Designing a minibinder against a Corynebacterium ABC transporter ATPase

A site built from beta strands poses two chemical problems at once: its backbone needs hydrogen-bond partners, and its side chains, some greasy and some charged, need compatible neighbours. That was the problem set for a 65-residue minibinder by the ATPase component of a Corynebacterium ABC transporter, or possibly one domain of it.

The target sequence was: MVPDAAWRAQFGLDPEEHPLDLSQRELRLAQFAAELASEPAVLLVDEPDVGLDLAGRVLFHRGLAEFLRRGGALLLSCHDEGFVAEVREYAVVQEYRMENVITW

The starting binder was: MIISLDGEFLVVYREFGESESGISSISDFSRFFEEQRPRVRVYSNDPEVRYEYFERLIEQLVEQQ

A model of the two together, with the target as the first chain:
Amino acid sequence: MVPDAAWRAQFGLDPEEHPLDLSQRELRLAQFAAELASEPAVLLVDEPDVGLDLAGRVLFHRGLAEFLRRGGALLLSCHDEGFVAEVREYAVVQEYRMENVITW
Amino acid sequence: MIISLDGEFLVVYREFGESESGISSISDFSRFFEEQRPRVRVYSNDPEVRYEYFERLIEQLVEQQ
Repeated sequence: MVPDAAWRAQFGLDPEEHPLDLSQRELRLAQFAAELASEPAVLLVDEPDVGLDLAGRVLFHRGLAEFLRRGGALLLSCHDEGFVAEVREYAVVQEYRMENVITW
Repeated sequence: MIISLDGEFLVVYREFGESESGISSISDFSRFFEEQRPRVRVYSNDPEVRYEYFERLIEQLVEQQ
């Protein structure tokens, strides 16, 4: 089990920083830490690369890799082939496509 | 199967190696997803992308394979 504080530390989040002072990257990683700390068996991720800077992207991959290492199952919606290629460095990727594009 | 397309690109992942959750297809994933319902979490920056979106997506992927 990895508690929320440990995930937040792994993501470089300062436990003493006021929530109103967090950057957008820090807020996204804090949310991700909370999801991971709930110890999910299945994680459904929507377009995680959108709006994430390079440092955040590295940290996000570390979170995904650890989740998978612990036996989790991941479904990822992602249009960035580079992001997917990075996932292939630590996981077996099976790709699927909807019949026609699902848009909102 | 790997498809590089103009449309939405969906990927089912599992850990590299034998310690996988037993998932080798979207049908396997769907079965595990239903079995693990209380332990399913969604991460999205879009408030309209929720559990029900993925539930419908998974059902459609299973029907199309």

All the structures were generated by a model, and all effects on binding were predicted from them rather than measured. At the start, the binder's second strand paired with the target from V42 to D46, and two binder helices lay against the neighbouring surface. Each variant carried two substitutions in the binder, made on the running best.

The first variant combined F to Q at position 29 with L to H at position 57. With these in place, the binder was predicted to underperform the starting design. In the first helix, F29 had rested against the target's V42, L44, A73, L74 and L75, and glutamine traded that nonpolar patch for a hydrogen bond to target Q94. Position 57 still touched target M98, so the uncovered patch seemed the likelier cause.

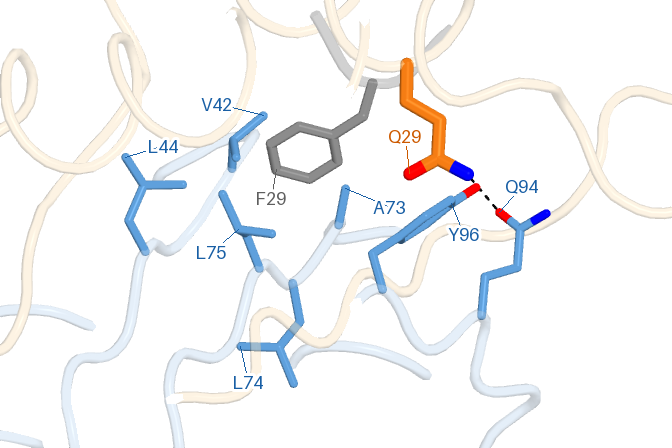
F to Q at position 29 near target V42, L44, L75 and Q94, with the old side chain gray, the new one orange and target residues blue. In every panel, a dashed line is a polar contact in that particular model; the text goes by what most predictions agree on, which may be fewer bonds.

For E to R at position 15 with V to T at position 49, the computed verdict was inconsequential. Position 15 shifted from target R69 to Y90, while threonine kept valine's contact with target D46 and added a hydrogen bond. Such a bond in a loop may merely replace one to water. The starting design stayed.

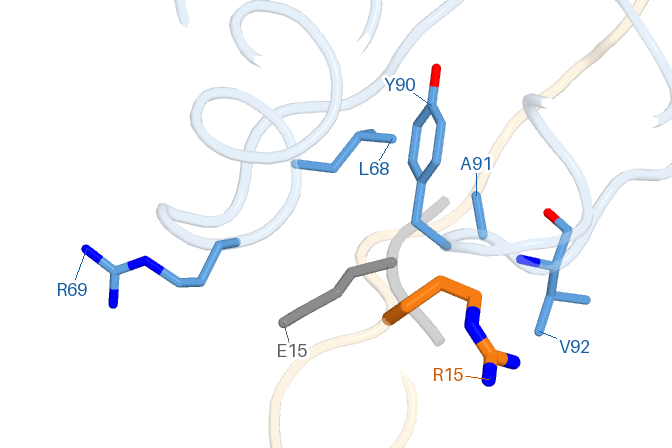
E to R at position 15, with target R69, Y90 and A91.

E to I at position 8 with L to Y at position 10 gave a predicted gain in affinity. Both original residues, in the first strand, had only grazed the target. Now I8 lay against target E95 and R97, while Y10 made backbone hydrogen bonding with target L76 and reached C78, V84, V93 and E95. The binder's G7 also paired with the backbone of target M98. Isoleucine and tyrosine both suit strands, and together they probably seated this one more snugly. The pair became the running best.

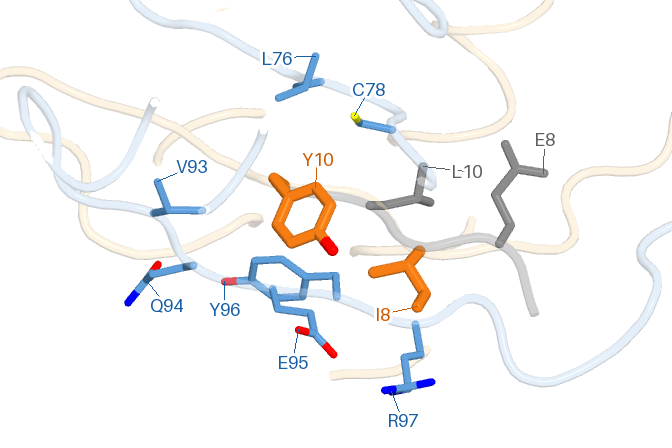
L to Y at position 10 and E to I at position 8, with target L76, C78, V93, E95 and R97.

The modelled effect of V to L at position 11 with Y to F at position 43 was neutral. Leucine added side-chain contact with target Q94 to that with Y96. In the second strand, phenylalanine lost the hydrogen bond to the backbone of target R28 but stayed against Q31, F32, V45 and F60, suggesting that the hydroxyl mattered little. Neither substitution was kept.

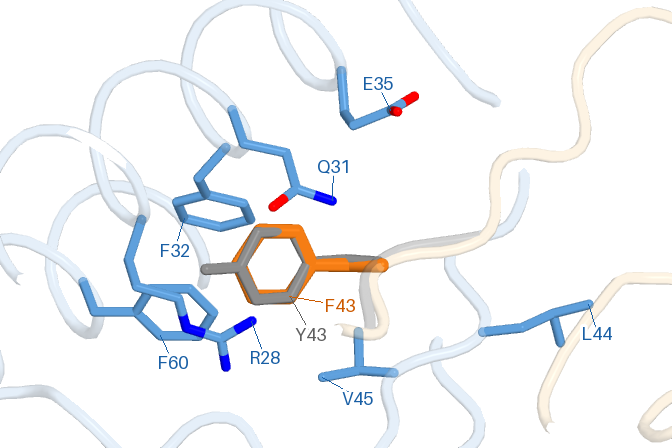
Y to F at position 43, with target R28, Q31, F32 and F60.

With V to L at position 11 and R to P at position 14, the binder was predicted to match the running best, which stayed. Leucine again reached target Q94. Proline touched target L68 just as arginine had, so this loop contact apparently needed no charge.

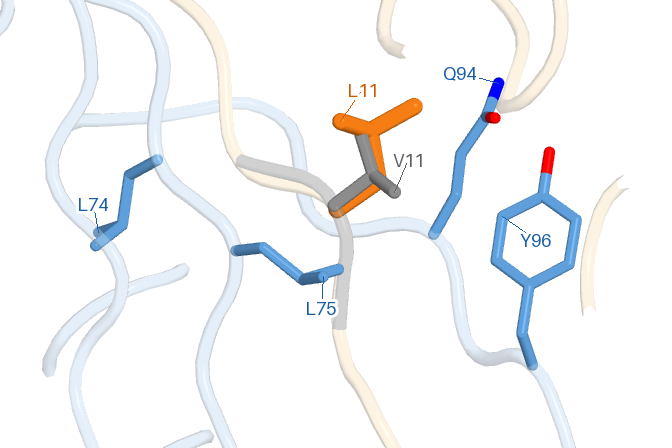
V to L at position 11, with target Q94 and Y96.

For L to Q at position 5 with F to W at position 29, the computed verdict was strongly detrimental. Glutamine gave up leucine's nonpolar contact with target I102. Tryptophan covered the same patch as phenylalanine and even hydrogen-bonded to the backbone of target L74, but binder S24 lost its bond to target Q94. The bulkier ring may have displaced its surroundings, though either substitution could have done the damage.

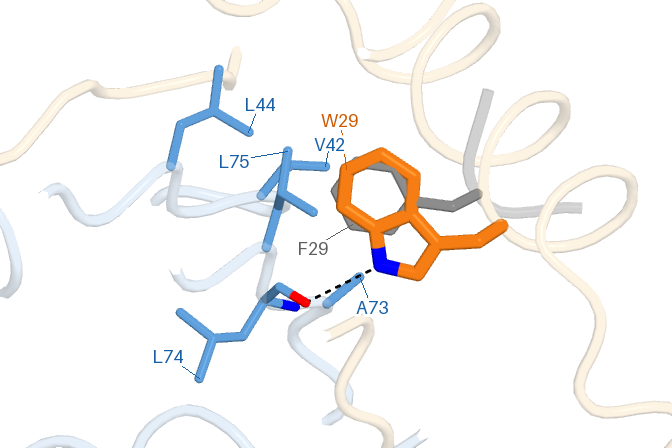
F to W at position 29, with target V42, L44, L74 and L75.

Y to F at position 43 with R to K at position 56 brought no real change in predicted affinity and was set aside. Phenylalanine again held its place without the bond to target R28. In the second helix, lysine lost arginine's contact with target W104, which therefore looked dispensable.

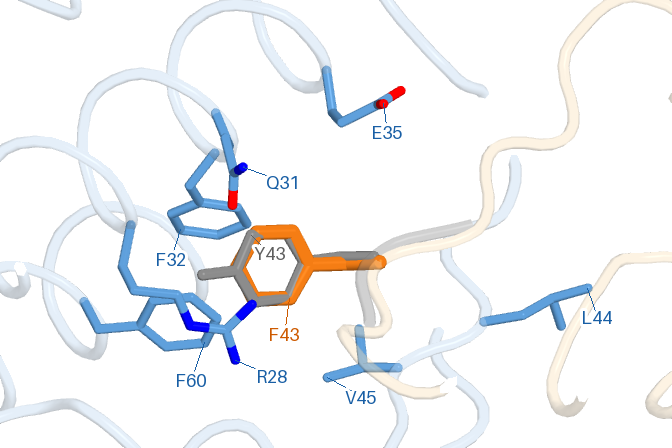
Y to F at position 43, beside target R28, F32 and V45.

The expected effect of V to I at position 12 with S to N at position 25 was neutral. Isoleucine kept valine's place among target L68, L74, V87 and V93 and extended to L76, while position 25 remained at the fringe. Valine probably served this nonpolar cluster well enough, and the running best stood.

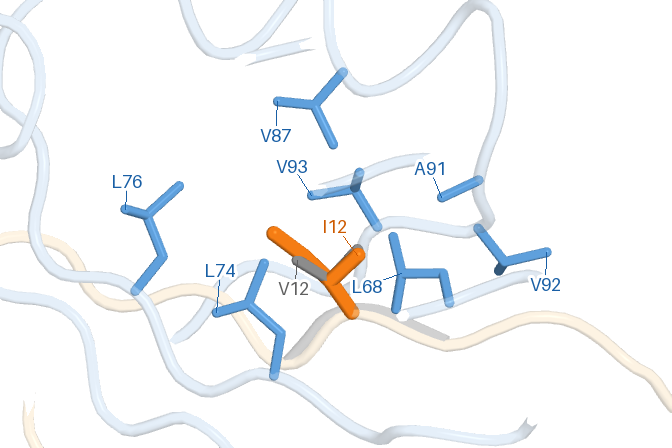
V to I at position 12, with target L68, L74, L76, V87 and V93.

With F to Y at position 29 and R to L at position 56, the binder was predicted to fall short of the running best. Tyrosine hydrogen-bonded to the backbone of target L74 and L75, but no longer packed against L44, A73 or L74. Leucine lost target W104, as lysine had without apparent harm. Suspicion thus fell on bringing a hydroxyl into a greasy patch.

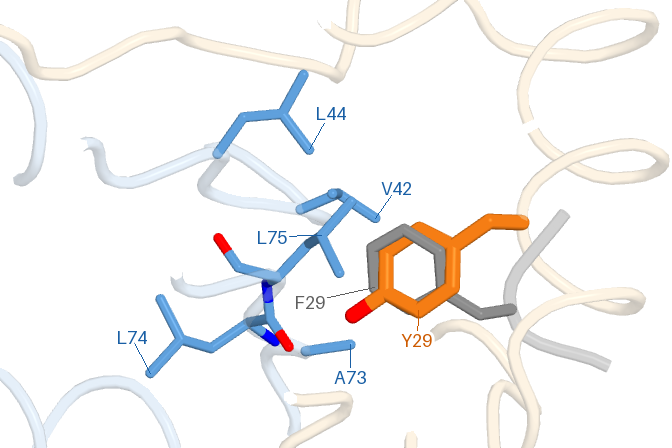
F to Y at position 29, with target L44, A73, L74 and L75.

Y to F at position 13 with R to H at position 56 was computed to be inconsequential and was not kept. Phenylalanine preserved the backbone pairing with target V92 and the contact with Q94, and histidine took over against target W104. Each flat side chain apparently stood in for another.

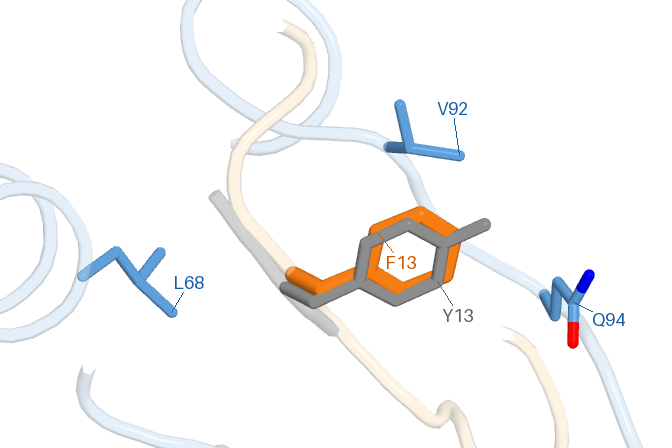
Y to F at position 13, with target V92 and Q94.

F to Q at position 9 with R to H at position 56 gave a large loss in predicted affinity. F9 had lain against target S77 and M98; glutamine hydrogen-bonded to S77 but let go of the methionine. Histidine lost target W104 this time, but it had been tolerated before, so the missing ring beside target M98 was the more plausible explanation.

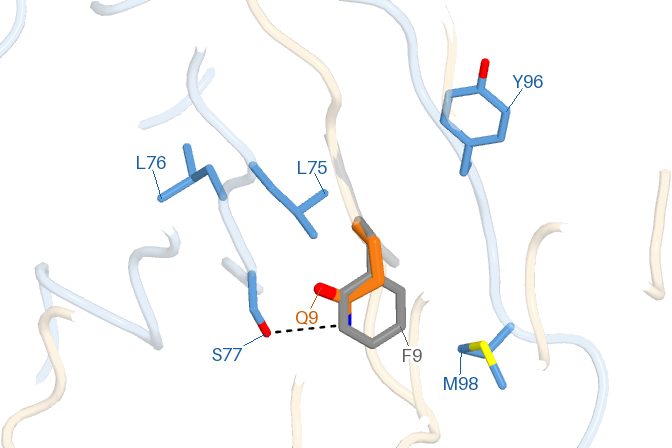
F to Q at position 9, with target S77, Y96 and M98.

The modelled effect of D to R at position 6 with V to L at position 11 was positive. The loop aspartate had hardly engaged the target, whereas arginine formed a salt bridge with target D46. Leucine again added contact with target Q94, and binder Y43 gained a hydrogen bond to the side chain of target R28. Since L11 had appeared in two neutral variants, the charge pairing was the likelier contributor, although it was never tested alone. Both substitutions entered the running best.

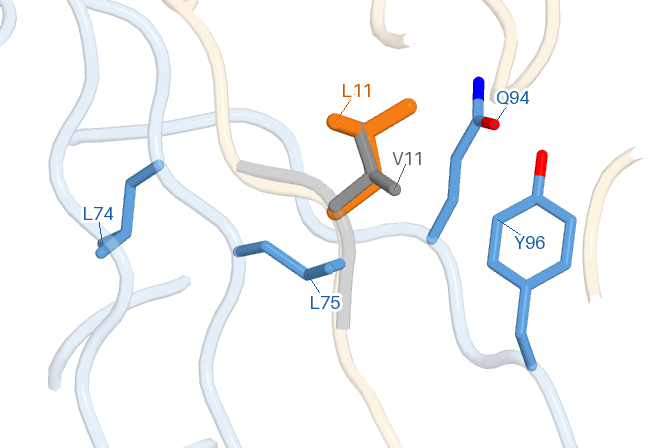
V to L at position 11, beside target L74, L75, Q94 and Y96.

With M to F at position 1 and F to L at position 54, the binder was predicted to equal the running best, which was retained. The first residue lost its hold on target W104, while leucine maintained the second helix's contact with target L44. A smaller nonpolar side chain seemed sufficient at position 54.

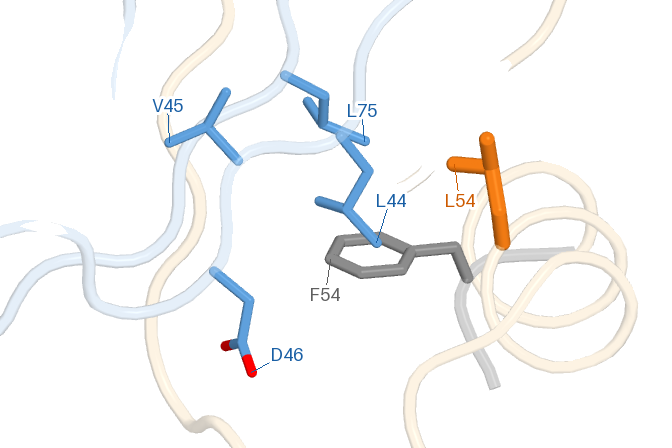
F to L at position 54, with target L44 and L75.

Y to F at position 43 with R to K at position 56 then returned on the newer running best, and the computed verdict was again inconsequential. Phenylalanine gave up hydrogen bonding to target R28 and contact with P48, and lysine left target W104. The ring's remaining contacts and backbone pairing apparently sufficed, but nothing was carried forward.

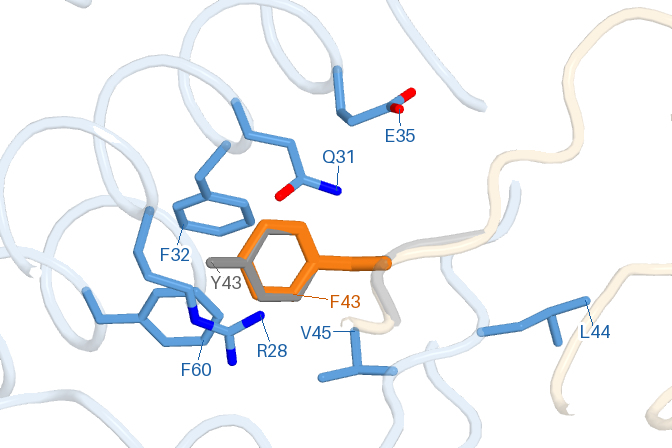
Y to F at position 43, among target R28, Q31, V45 and F60.

Y to P at position 10 with E to Q at position 48 produced a predicted loss in affinity. Proline retained a backbone bond to target L76 but lost contact with E95, and binder Y13 lost a hydrogen bond to target Q94. Position 48 had scarcely touched the target to begin with. Proline lacks both an aromatic ring and an amide hydrogen, and probably suited the paired strand poorly.

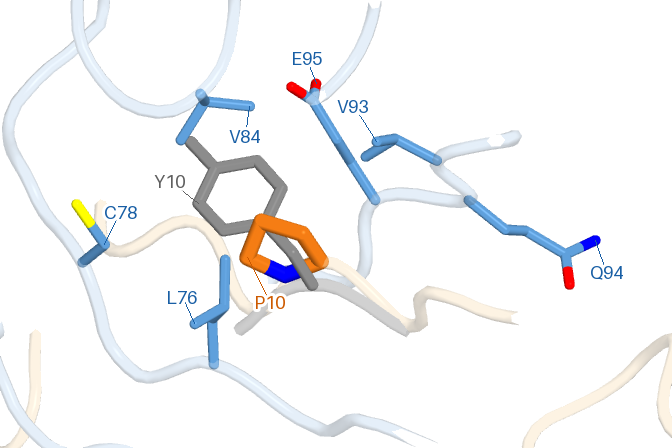
Y to P at position 10, with target L76, V84, V93 and E95.

The expected effect of L to Y at position 11 with F to R at position 54 was strongly negative. Tyrosine kept the backbone pairing, but its side chain moved from target Q94 to L75. Arginine abandoned target L44, as did binder F29, and binder S24 and I26 lost their bonds to target Q94 and Y96. Crowding at position 11, a charge at nonpolar position 54, or both could have been responsible.

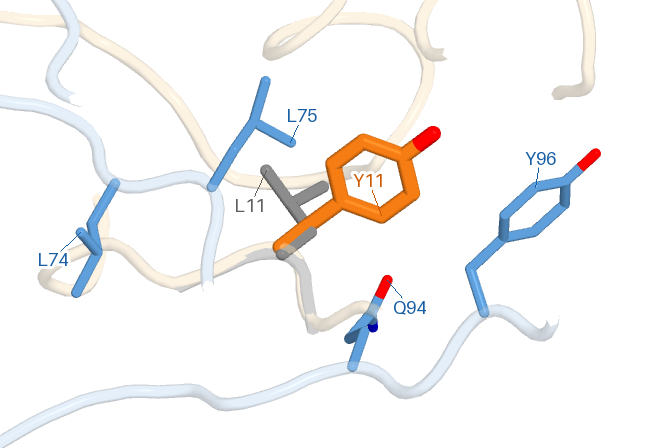
L to Y at position 11, with target L75, Q94 and Y96.

With Y to P at position 10 and S to N at position 19, the binder was predicted to underperform the running best. Position 19 had no lasting contact before or after, while proline again lost target E95. New backbone bonds elsewhere did not appear to compensate, which strengthened the case against proline here.

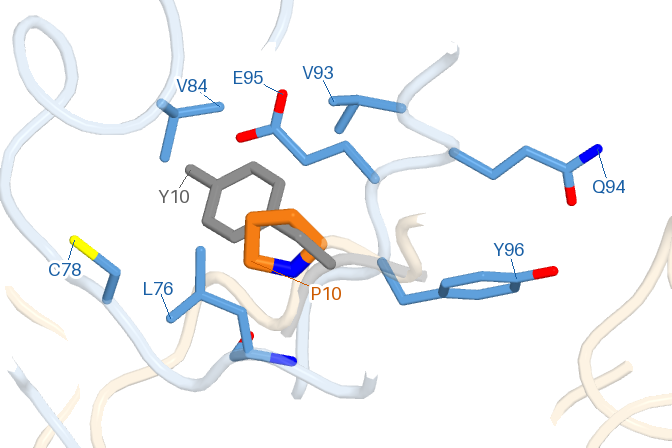
Y to P at position 10, beside target L76, C78 and E95.

For Q to L at position 36 with R to K at position 56, the computed verdict was detrimental. Leucine drew back from target A41, and the binder's nearby F32 lost target A41, V42 and A73. Lysine still touched target W104 and had been tolerated twice, so the likelier cause was L36 loosening the first helix's fit.

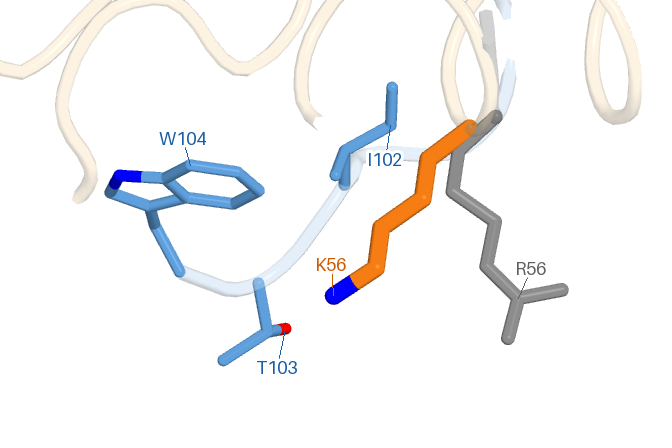
R to K at position 56, with target I102, T103 and W104.

Y to K at position 10 with Y to L at position 43 gave a loss in predicted affinity. Lysine kept tyrosine's contacts and added a hydrogen bond to the backbone of target C78, so the contacts revealed no cost there. Leucine lost target R28 and P48. Both positions gave up a broad ring, and the blame could not be divided.

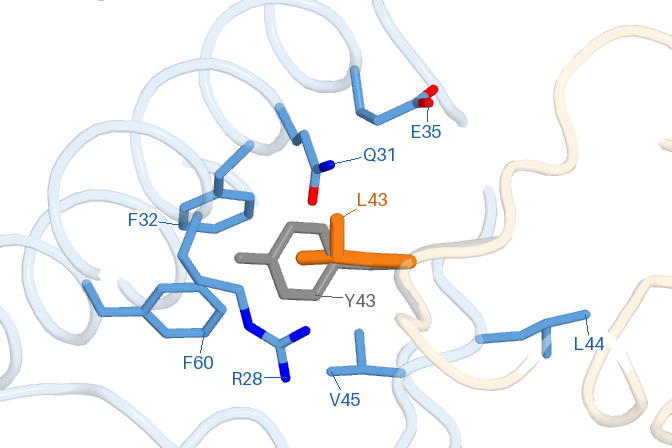
Y to L at position 43, with target R28, Q31, F32 and F60.

The best design overall carried D to R at position 6, E to I at position 8, L to Y at position 10 and V to L at position 11. It was predicted to bind better than the start, with a confidently modelled interface.

Its sequence was: MIISLRGIFYLVYREFGESESGISSISDFSRFFEEQRPRVRVYSNDPEVRYEYFERLIEQLVEQQ

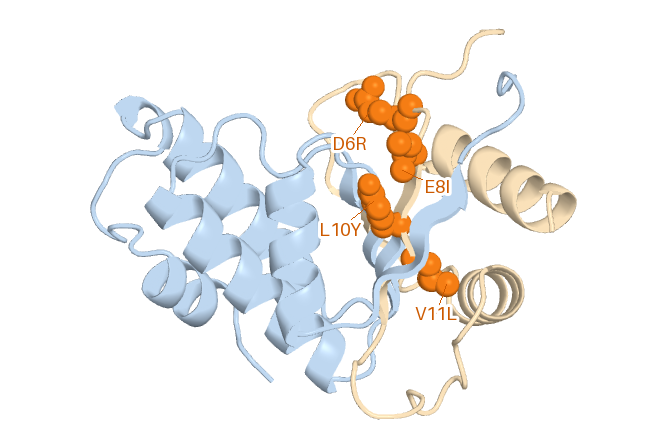
The whole final complex, with the target pale blue, the binder pale orange and side chains that differ from the start as orange spheres.

What, then, did this target want? The predictions favored two binder strands paired with its backbone and backed by nonpolar side chains. In the first strand, that meant isoleucine at position 8, aromatic rings at 9, 10 and 13, and modest aliphatic residues at 11 and 12, with arginine at nearby position 6 facing target D46. In the second, it meant a ring at 43, with or without its hydroxyl. On the helices, they favored phenylalanine at 29, glutamine at 36, and phenylalanine or leucine at 54, while 56 tolerated lysine or histidine.

The warnings all came from paired substitutions, so they remained inferences. The predictions disfavored polarity or extra bulk at 29, glutamine at 9 and proline at 10, and cast doubt on leucine at 36, tyrosine at 11 and arginine at 54. Above all, they favored keeping the target's nonpolar patches covered over trading that cover for a new hydrogen bond.